# Changing a helical minibinder against an Umbelopsis protein

The starting design is a 90-residue minibinder that lays two helices against a ribosomal protein/NADH dehydrogenase domain-containing protein from Umbelopsis. The target sequence may represent just one domain of that protein.

Target: MSTQKILSRLQSGLGAAKLSPNITKISVSLATKGKNECAGARHFIKEDLPGVQYNNPAVEYEIIKSPEAAVKPVLTVSFADQSTKTIDLARQQSSSICKQLLEIAA

Starting design: SSEEEFRSYLEIMKAEIEELEQDPGLSDKERAILKSMKDIIDDKGLSKEEKKEKFEAVLKEAKAAADPGDPKSRIIIVFAMQLVYAAIIY

Modelled complex:
Amino acid sequence: MSTQKILSRLQSGLGAAKLSPNITKISVSLATKGKNECAGARHFIKEDLPGVQYNNPAVEYEIIKSPEAAVKPVLTVSFADQSTKTIDLARQQSSSICKQLLEIAA
Amino acid sequence: SSEEEFRSYLEIMKAEIEELEQDPGLSDKERAILKSMKDIIDDKGLSKEEKKEKFEAVLKEAKAAADPGDPKSRIIIVFAMQLVYAAIIY
């Protein structure tokens, strides 16, 4: 029963979709104290990323905290052909971040 | 504050861990891993950086112990990842 409650949460959110099997890595970089620009990215990591991780366990995940305040928060998707695509995370809502990830990773 | 946000998130994660612990199908190894997570969360003598290092060790252990098709193994890995990330982002 308790495991099913956890699974329900991990499998019912926007992050619950299976990503393209061509995706090998998802990396999020954010600044140490860029709180207004990075609030959506932090919310994405807390609220949506667990579902993505559960549903896509073969993908490598990385969170990088930059000490430079000028570093813009970015999500980078790596593909099996070694190409990458990026999503600018600055001042975005976590649901918008998740939808953009699903669009480029589907 | 950053420390208050970190503590609040750790308490949320602790509740999730305790919910998973109710599963009677957990192996002894899985129970030990979950207990390690809670012990690290509750240790008031550890700095955030020290907790991060210990959570990283738990993540490595969880991956090594995982049964690849088992939902419980995958959840434990997700919990360990989220604990590491909390120590990074807060």

All structures here are models, and each gain or loss in binding is a computational prediction that no experiment has checked.

The binder's first helix and the following loop meet the target's N-terminal helix: binder Glu16 and Glu19 pair with target Arg9, Leu20 rests against Thr3 and Ile6, and Asp23 hydrogen-bonds to Thr3. The binder's fourth helix covers a longer stretch. Its Arg74, Ile75, Val78 and Gln82 gather around target Pro50, Gln53 and Tyr54, while its Tyr85, Ile88 and Ile89 reach the patch around target Ile45 and Ile63.

Each step alters the parent sequence, meaning the best design so far, and is compared with it.

## Step 1: E19L+L20I+Q22M

E19L+L20I+Q22M leaves predicted binding about the same. Binder Leu19 gives up the salt bridge to target Arg9 but keeps a backbone hydrogen bond to Ser2. Binder Ile20 still covers target Ile6, and Met22 only grazes Ser2. The salt bridge appears dispensable, though the starting design remains the parent sequence.

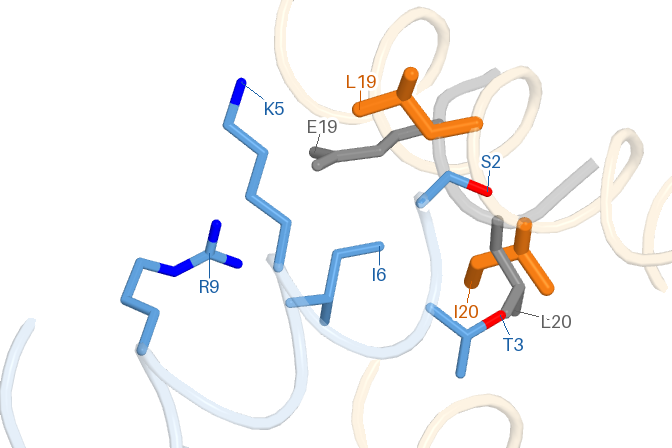
E19L and L20I near target Ser2, Ile6 and Arg9, with old side chains in gray, new ones in orange and target residues in blue. Only one of the repeated predictions is pictured each time, with dashes for its possible hydrogen bonds; only those that persist from model to model count as bonds in the text.

## Step 2: E19R+V78F+Q82E

E19R+V78F+Q82E underperforms badly in silico. The model cannot place this binder reliably, so there are no new contacts to read. Phenylalanine may crowd the spot binder Val78 fills against target Pro50, Gln53 and Tyr54, and Glu82 puts a charge beside Pro50, but neither effect is isolated.

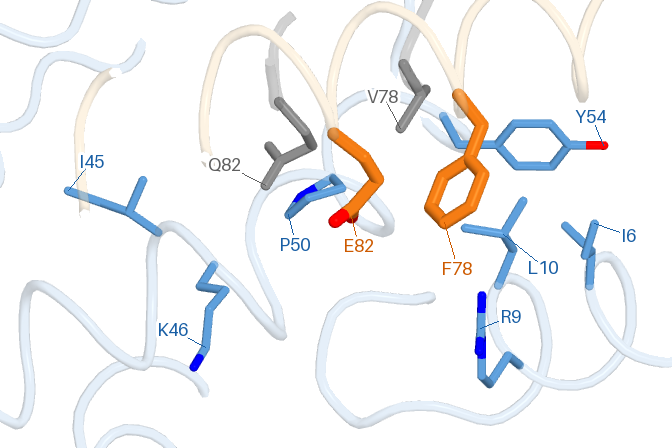
V78F and Q82E with target Ile45, Lys46, Pro50 and Tyr54.

## Step 3: P71H+F79D

With P71H+F79D, predicted binding holds steady and nothing is carried forward. Binder His71 keeps the contact with target Leu7 and adds Tyr54. Binder Asp79 abandons target Ile6, which binder Glu16 now touches. These gains may offset the loss of the phenyl ring.

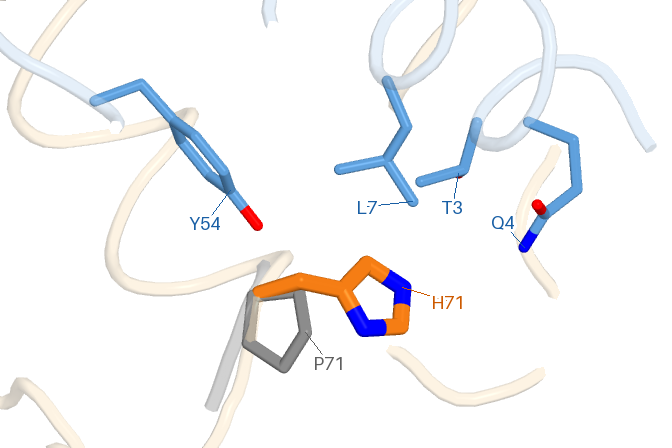
P71H beside target Leu7 and Tyr54.

## Step 4: S2L+L20A+V78S

S2L+L20A+V78S is predicted to diminish binding sharply. Binder position 2 has no lasting target contact in either form. Binder Ala20 now only brushes target Thr3 and Ile6, Ser78 only brushes Leu10, Pro50 and Gln53, and both Ser78 and Ile75 are off target Tyr54. Shrinking two hydrophobic side chains probably leaves the interface underfilled.

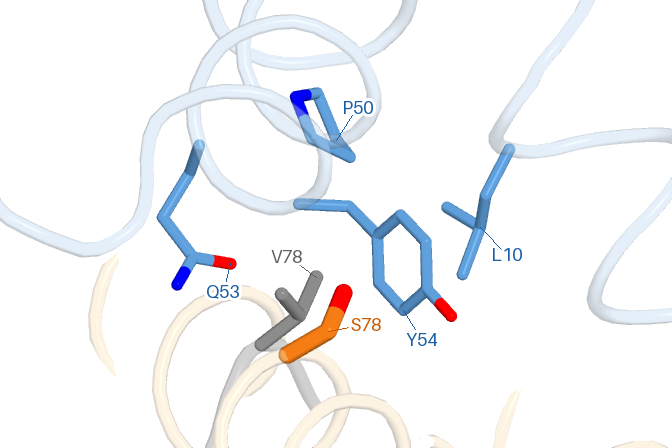
V78S among target Leu10, Pro50, Gln53 and Tyr54.

## Step 5: E19D+I75Q+Y85Q

E19D+I75Q+Y85Q falls far below the parent sequence in silico. Binder Asp19 shifts to target Met1, and Gln85 keeps Ile45 and Ile63 while losing Leu49 and Gln53. Binder Gln75 retains only target Ile6, letting go of Leu7 and Tyr54. A polar amide plausibly suits that greasy patch poorly, although it cannot be blamed alone.

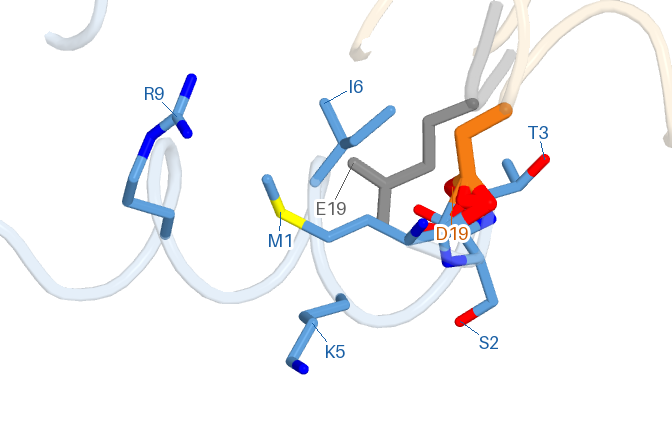
E19D near target Met1, Ser2 and Arg9.

## Step 6: K72L+M81Q+V84I

K72L+M81Q+V84I outperforms the parent sequence in silico and replaces it. Binder Gln81 lies against target Gln53 as methionine did, and its amide adds a hydrogen bond. Nearby, binder Gln82 gains a hydrogen bond to the backbone of target Ile45, while binder Glu19 loses some contact with the N-terminal helix.

Binder Leu72 hardly reaches target Thr3, and Ile84 has no consistent partner. The new polar contacts are a reasonable explanation, but the credit belongs to the set.

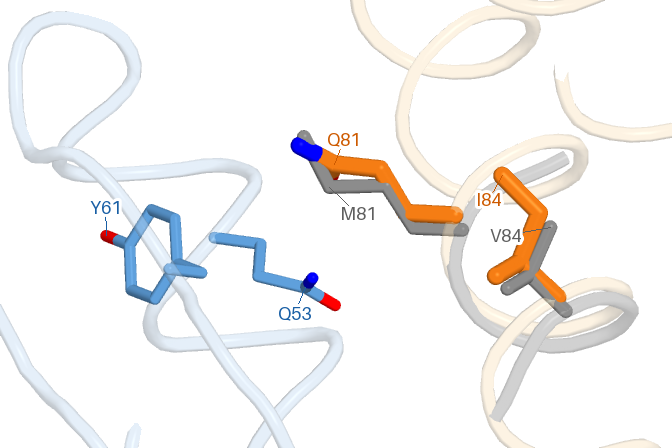
M81Q and V84I near target Gln53 and Tyr61.

## Step 7: E19L+D23Q+Q82A

A large drop in predicted binding follows E19L+D23Q+Q82A. Binder Gln23 preserves the hydrogen bond to target Thr3, but Leu19 moves to Met1 and Leu20 comes away from Thr3 and Ile6. Binder Ala82 loses glutamine's contacts with target Ile45, Pro50 and Gln53. Since E19L was tolerated in step 1, the truncation at 82 is the stronger suspect.

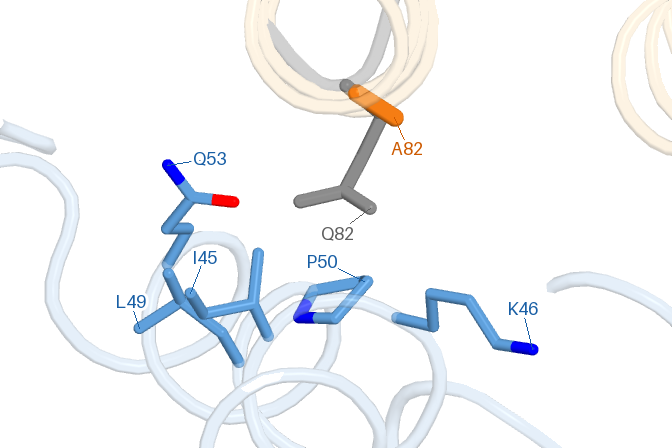
Q82A facing target Ile45, Pro50 and Gln53.

## Step 8: E19R+Y90F

E19R+Y90F makes no clear difference in silico and is not kept. Binder Arg19 loses the hydrogen bond to target Ser2, while Phe90 settles more closely against Lys46. Tolerance of a charge reversal at 19 suggests that the loss in step 2 came mainly from position 78 or 82.

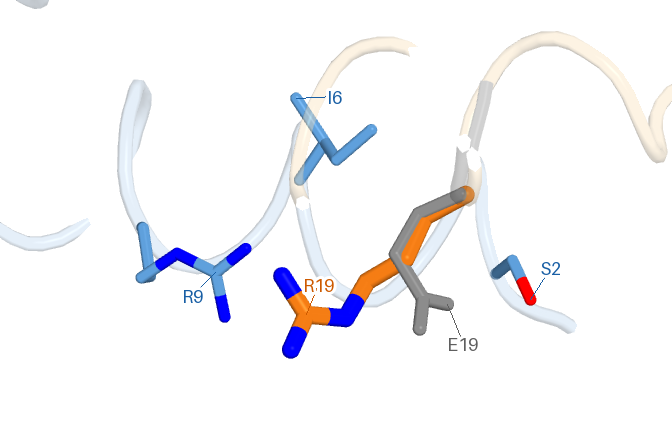
E19R near target Ser2, Ile6 and Arg9.

## Step 9: P71V+F79M+Y85W

Predicted binding stays level with P71V+F79M+Y85W, so the parent sequence stands. Binder Val71 and Met79 preserve the contacts with target Leu7 and Ile6. Binder Trp85 spreads onto target Pro50 and Tyr61 but drops the hydrogen bond to Gln53, and binder Ile75 slips off Ile6 and Tyr54. The larger ring may gain at one end what the helix loses at the other.

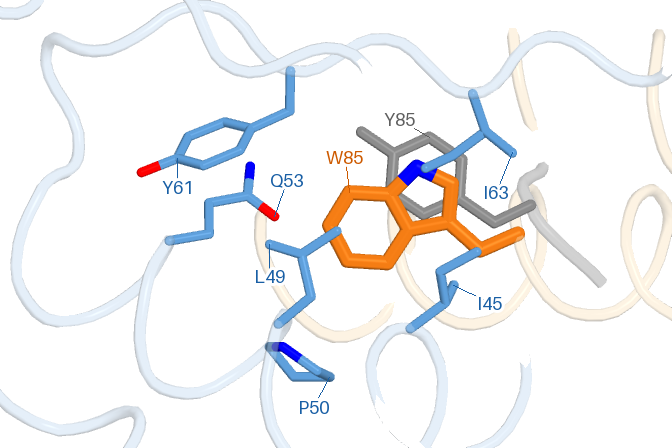
Y85W among target Ile45, Leu49, Pro50, Tyr61 and Ile63.

## Step 10: E19L+L20N+P71N

E19L+L20N+P71N is predicted to diminish binding greatly. Binder Leu19 still touches target Ser2, and Asn71 adds a hydrogen bond to Tyr54. However, binder Asn20 scarcely reaches target Ile6, and Phe79 loses it too. As in step 4, position 20 seems to need enough hydrophobic bulk to cover that isoleucine.

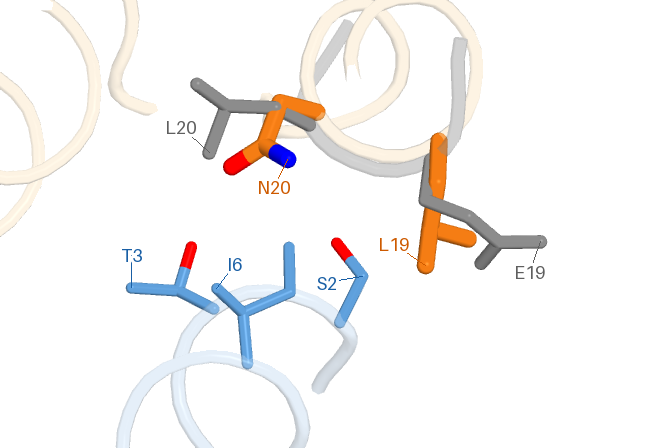
E19L and L20N beside target Ser2, Thr3 and Ile6.

## Step 11: D23N+R74A+Q82R

The D23N+R74A+Q82R variant underperforms by a wide margin in silico. Binder Asn23 still hydrogen-bonds to target Thr3. Binder Ala74 no longer sits near the like-charged target Lys18, but it forfeits Pro57 and the hydrogen bond to the Tyr54 backbone. Binder Arg82 keeps target Pro50 without glutamine's hydrogen bonds. Either fourth-helix change could account for the drop.

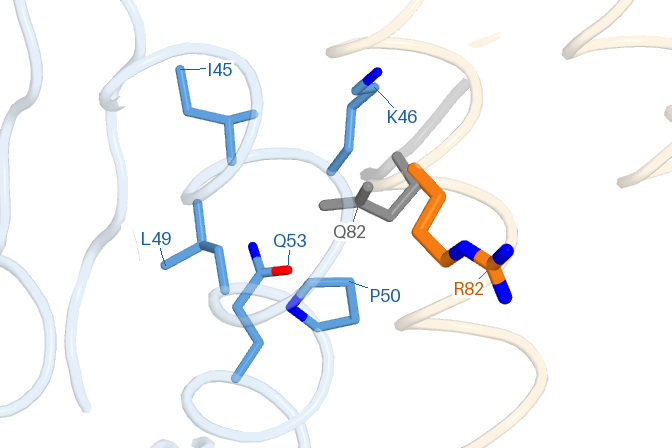
Q82R near target Ile45, Lys46, Pro50 and Gln53.

## Step 12: E16D+D23E+Q81K

E16D+D23E+Q81K performs on a par with the parent sequence in silico and is set aside. Binder Asp16 maintains the salt bridge to target Arg9. Binder Glu23 and Lys81 still touch target Thr3 and Gln53, respectively, but without hydrogen bonds. Neither bond looks essential, which cautions against crediting step 6 to Gln81 alone.

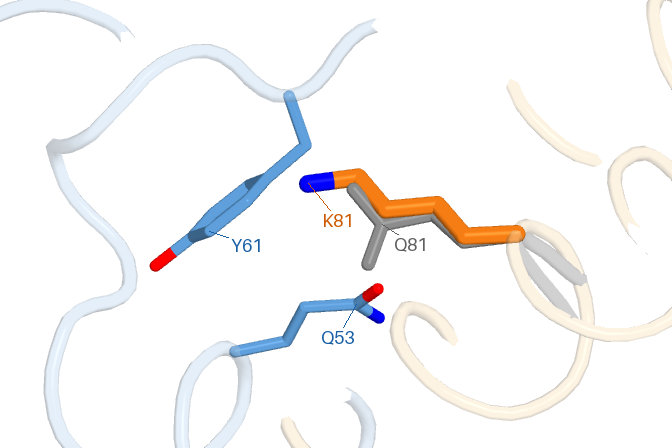
Q81K beside target Gln53 and Tyr61.

## Step 13: L72A+F79D+Q81M

L72A+F79D+Q81M does far worse in silico, and the binder finds no dependable placement. The changes remove the phenyl ring from target Ile6 and the amide from target Gln53, and shorten peripheral binder Leu72. F79D was tolerated in step 3 and Met81 in the starting design, so the combination may be responsible. The contacts cannot settle it.

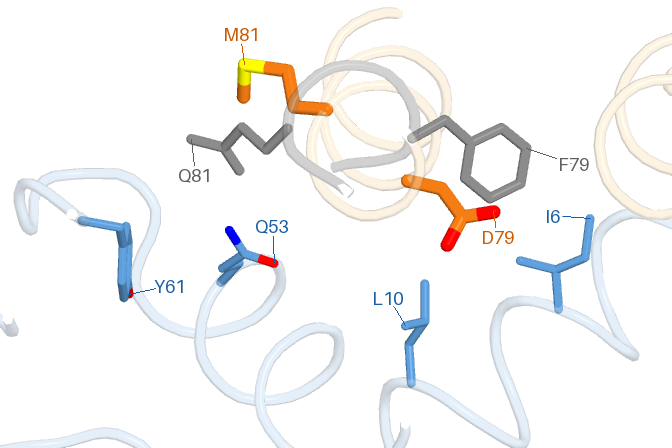
Q81M and F79D, laid onto the earlier design's pose, near target Ile6, Leu10 and Gln53.

## Step 14: E16D+V78H

E16D+V78H is predicted to diminish binding substantially. Binder Asp16 again pairs with target Arg9, as it did without apparent cost in step 12, which points to His78. That ring touches target Leu10 and Pro50 instead of Gln53 and Tyr54, and binder Ile75 also loses Tyr54. Histidine probably disturbs a site better fitted by compact valine.

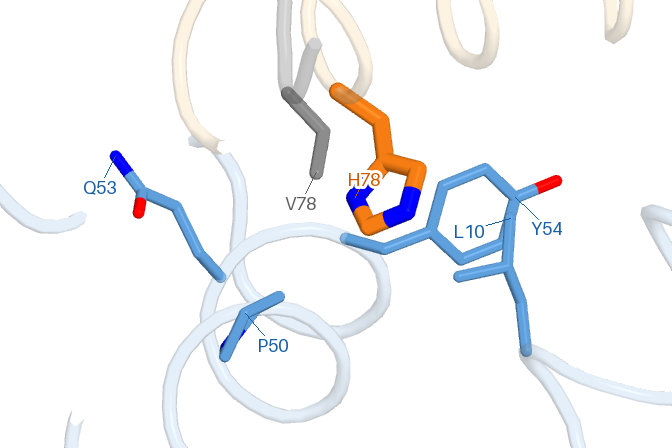
V78H among target Leu10, Pro50, Gln53 and Tyr54.

## Step 15: P71K+Y85F

P71K+Y85F neither boosts nor diminishes predicted binding appreciably, and is not adopted. Binder Lys71 still leans on target Leu7, presumably through its aliphatic stem. Binder Phe85 keeps target Ile45, Leu49 and Ile63 and adds Tyr61. Tyrosine's hydrogen bond to target Gln53 appears optional.

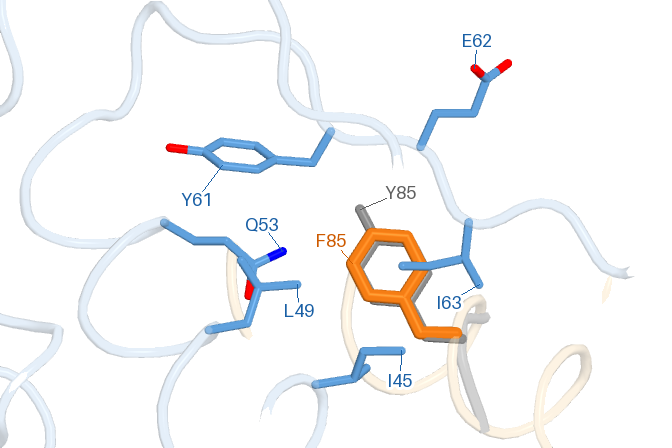
Y85F against target Ile45, Leu49, Tyr61 and Ile63.

## Step 16: E16S+E19D+D23T

After E16S+E19D+D23T, predicted binding is essentially unchanged, as is the parent sequence. Binder Ser16 gives up the salt bridge to target Arg9, Asp19 hydrogen-bonds to the Met1 backbone, and Thr23 keeps a hydrogen bond to Thr3. This polar edge seems forgiving, perhaps because water competes for its contacts.

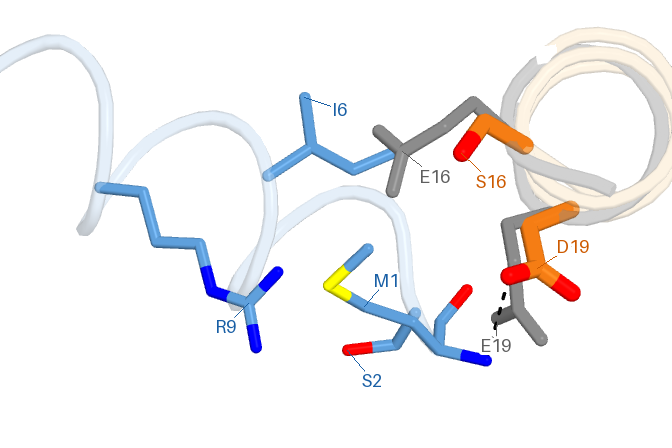
E19D and E16S near target Met1, Ser2, Ile6 and Arg9.

## Step 17: D23E+V78L+Y85E

D23E+V78L+Y85E underperforms heavily in silico. Binder Glu23 stays on target Thr3. Binder Leu78 reaches target Leu10 but loses Tyr54, as serine and histidine did, so hydrophobicity alone may not be enough there. Binder Glu85 hydrogen-bonds to target Gln53 but leaves Ile45 and Leu49, and a charge beside that nonpolar patch may add to the cost.

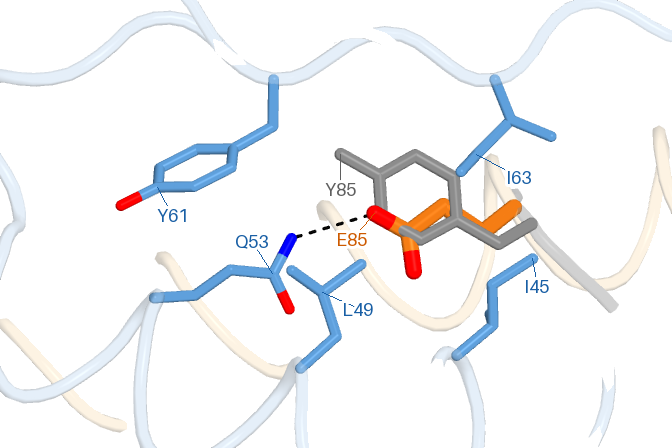
Y85E near target Ile45, Leu49, Gln53 and Ile63.

## Step 18: E19Y+L20K+F79H

Predicted binding falls steeply with E19Y+L20K+F79H. Binder Tyr19 moves onto target Thr3, Lys20 only grazes Leu7, and His79 has no stable contact. The salt bridge from binder Glu16 to target Arg9 also disappears. Losing the hydrophobic cover that binder positions 20 and 79 both gave target Ile6 is the likeliest cause.

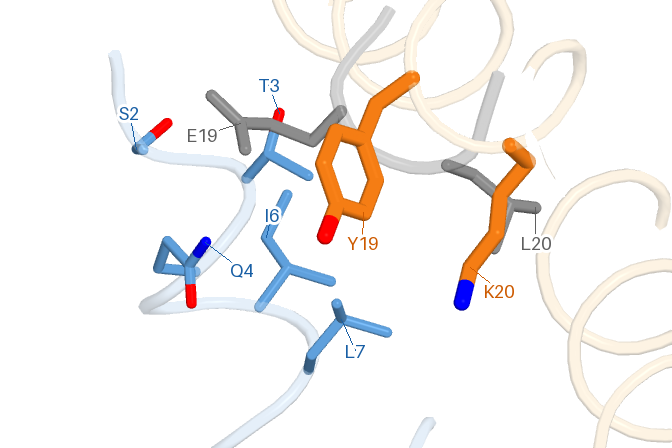
E19Y and L20K near target Thr3, Ile6 and Leu7.

## Step 19: P68L+Y85N

P68L+Y85N is predicted to boost binding and becomes the parent sequence. Binder Leu68 reaches from a loop to target Pro57, where proline made no lasting contact. Binder Asn85 keeps target Ile45 and Ile63 but releases Leu49 and Gln53. Binder Arg74 gains a further hydrogen bond to target Tyr54, and Ile89 and Tyr90 engage Lys46, while binder Gln81 and Gln82 lose hydrogen bonds.

The new hydrophobic contact may drive the gain, or the smaller residue at 85 may let the helix settle differently. The two changes are never tested apart.

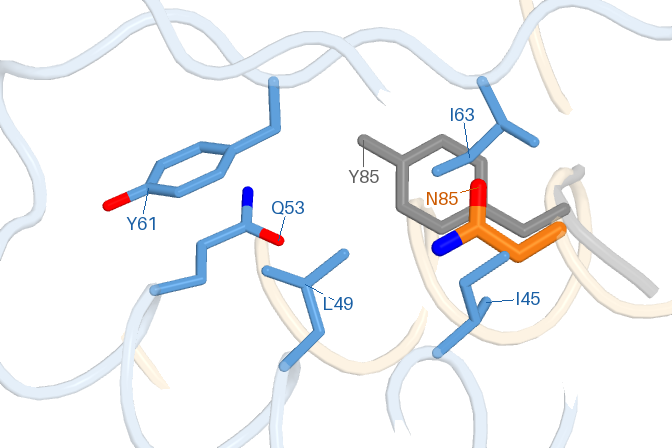
Y85N near target Ile45, Leu49, Gln53 and Ile63.

## The resulting design

The best design overall carries P68L+K72L+M81Q+V84I+Y85N, from steps 6 and 19. It outperforms the starting design in silico, and its interface is modelled with confidence.

Final design: SSEEEFRSYLEIMKAEIEELEQDPGLSDKERAILKSMKDIIDDKGLSKEEKKEKFEAVLKEAKAAADLGDPLSRIIIVFAQQLINAAIIY

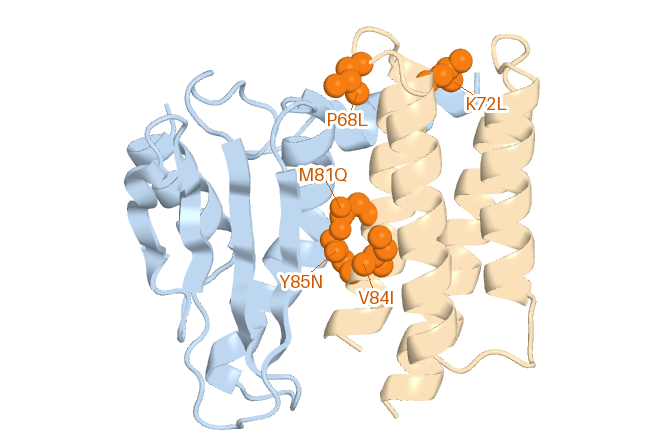
The whole final complex, with the target in pale blue, the binder in pale orange and side chains that differ from the start as orange spheres.

## What this target wants from a binder

The predictions favor a snug hydrophobic center. At binder position 78, they favor valine against target Pro50, Gln53 and Tyr54, since every variant with a smaller or larger residue there fares much worse. Binder position 20 suits leucine or isoleucine over target Ile6, supported by Ile75 and a nonpolar residue at 79. Binder Arg74 at target Tyr54 and Gln82 beside Pro50 also look worth keeping, although they are only ever changed alongside other residues.

Farther out, the best design sets binder Leu68 against target Pro57 and keeps Ile88 and Ile89 on the patch around target Ile45 and Ile63. Binder position 85 accepts aromatic rings or, together with Leu68, asparagine, whereas the variants with glutamine or glutamate fare poorly. Binder positions 16, 19, 23, 71 and 81 tolerate varied side chains.

The models argue against resizing Val78, putting small or polar residues at 20, making 75 polar, shortening or charging 82, and uncovering target Ile6. Preserving the close fit around target Ile6, Pro50 and Tyr54 appears to matter more than any salt bridge at the edge.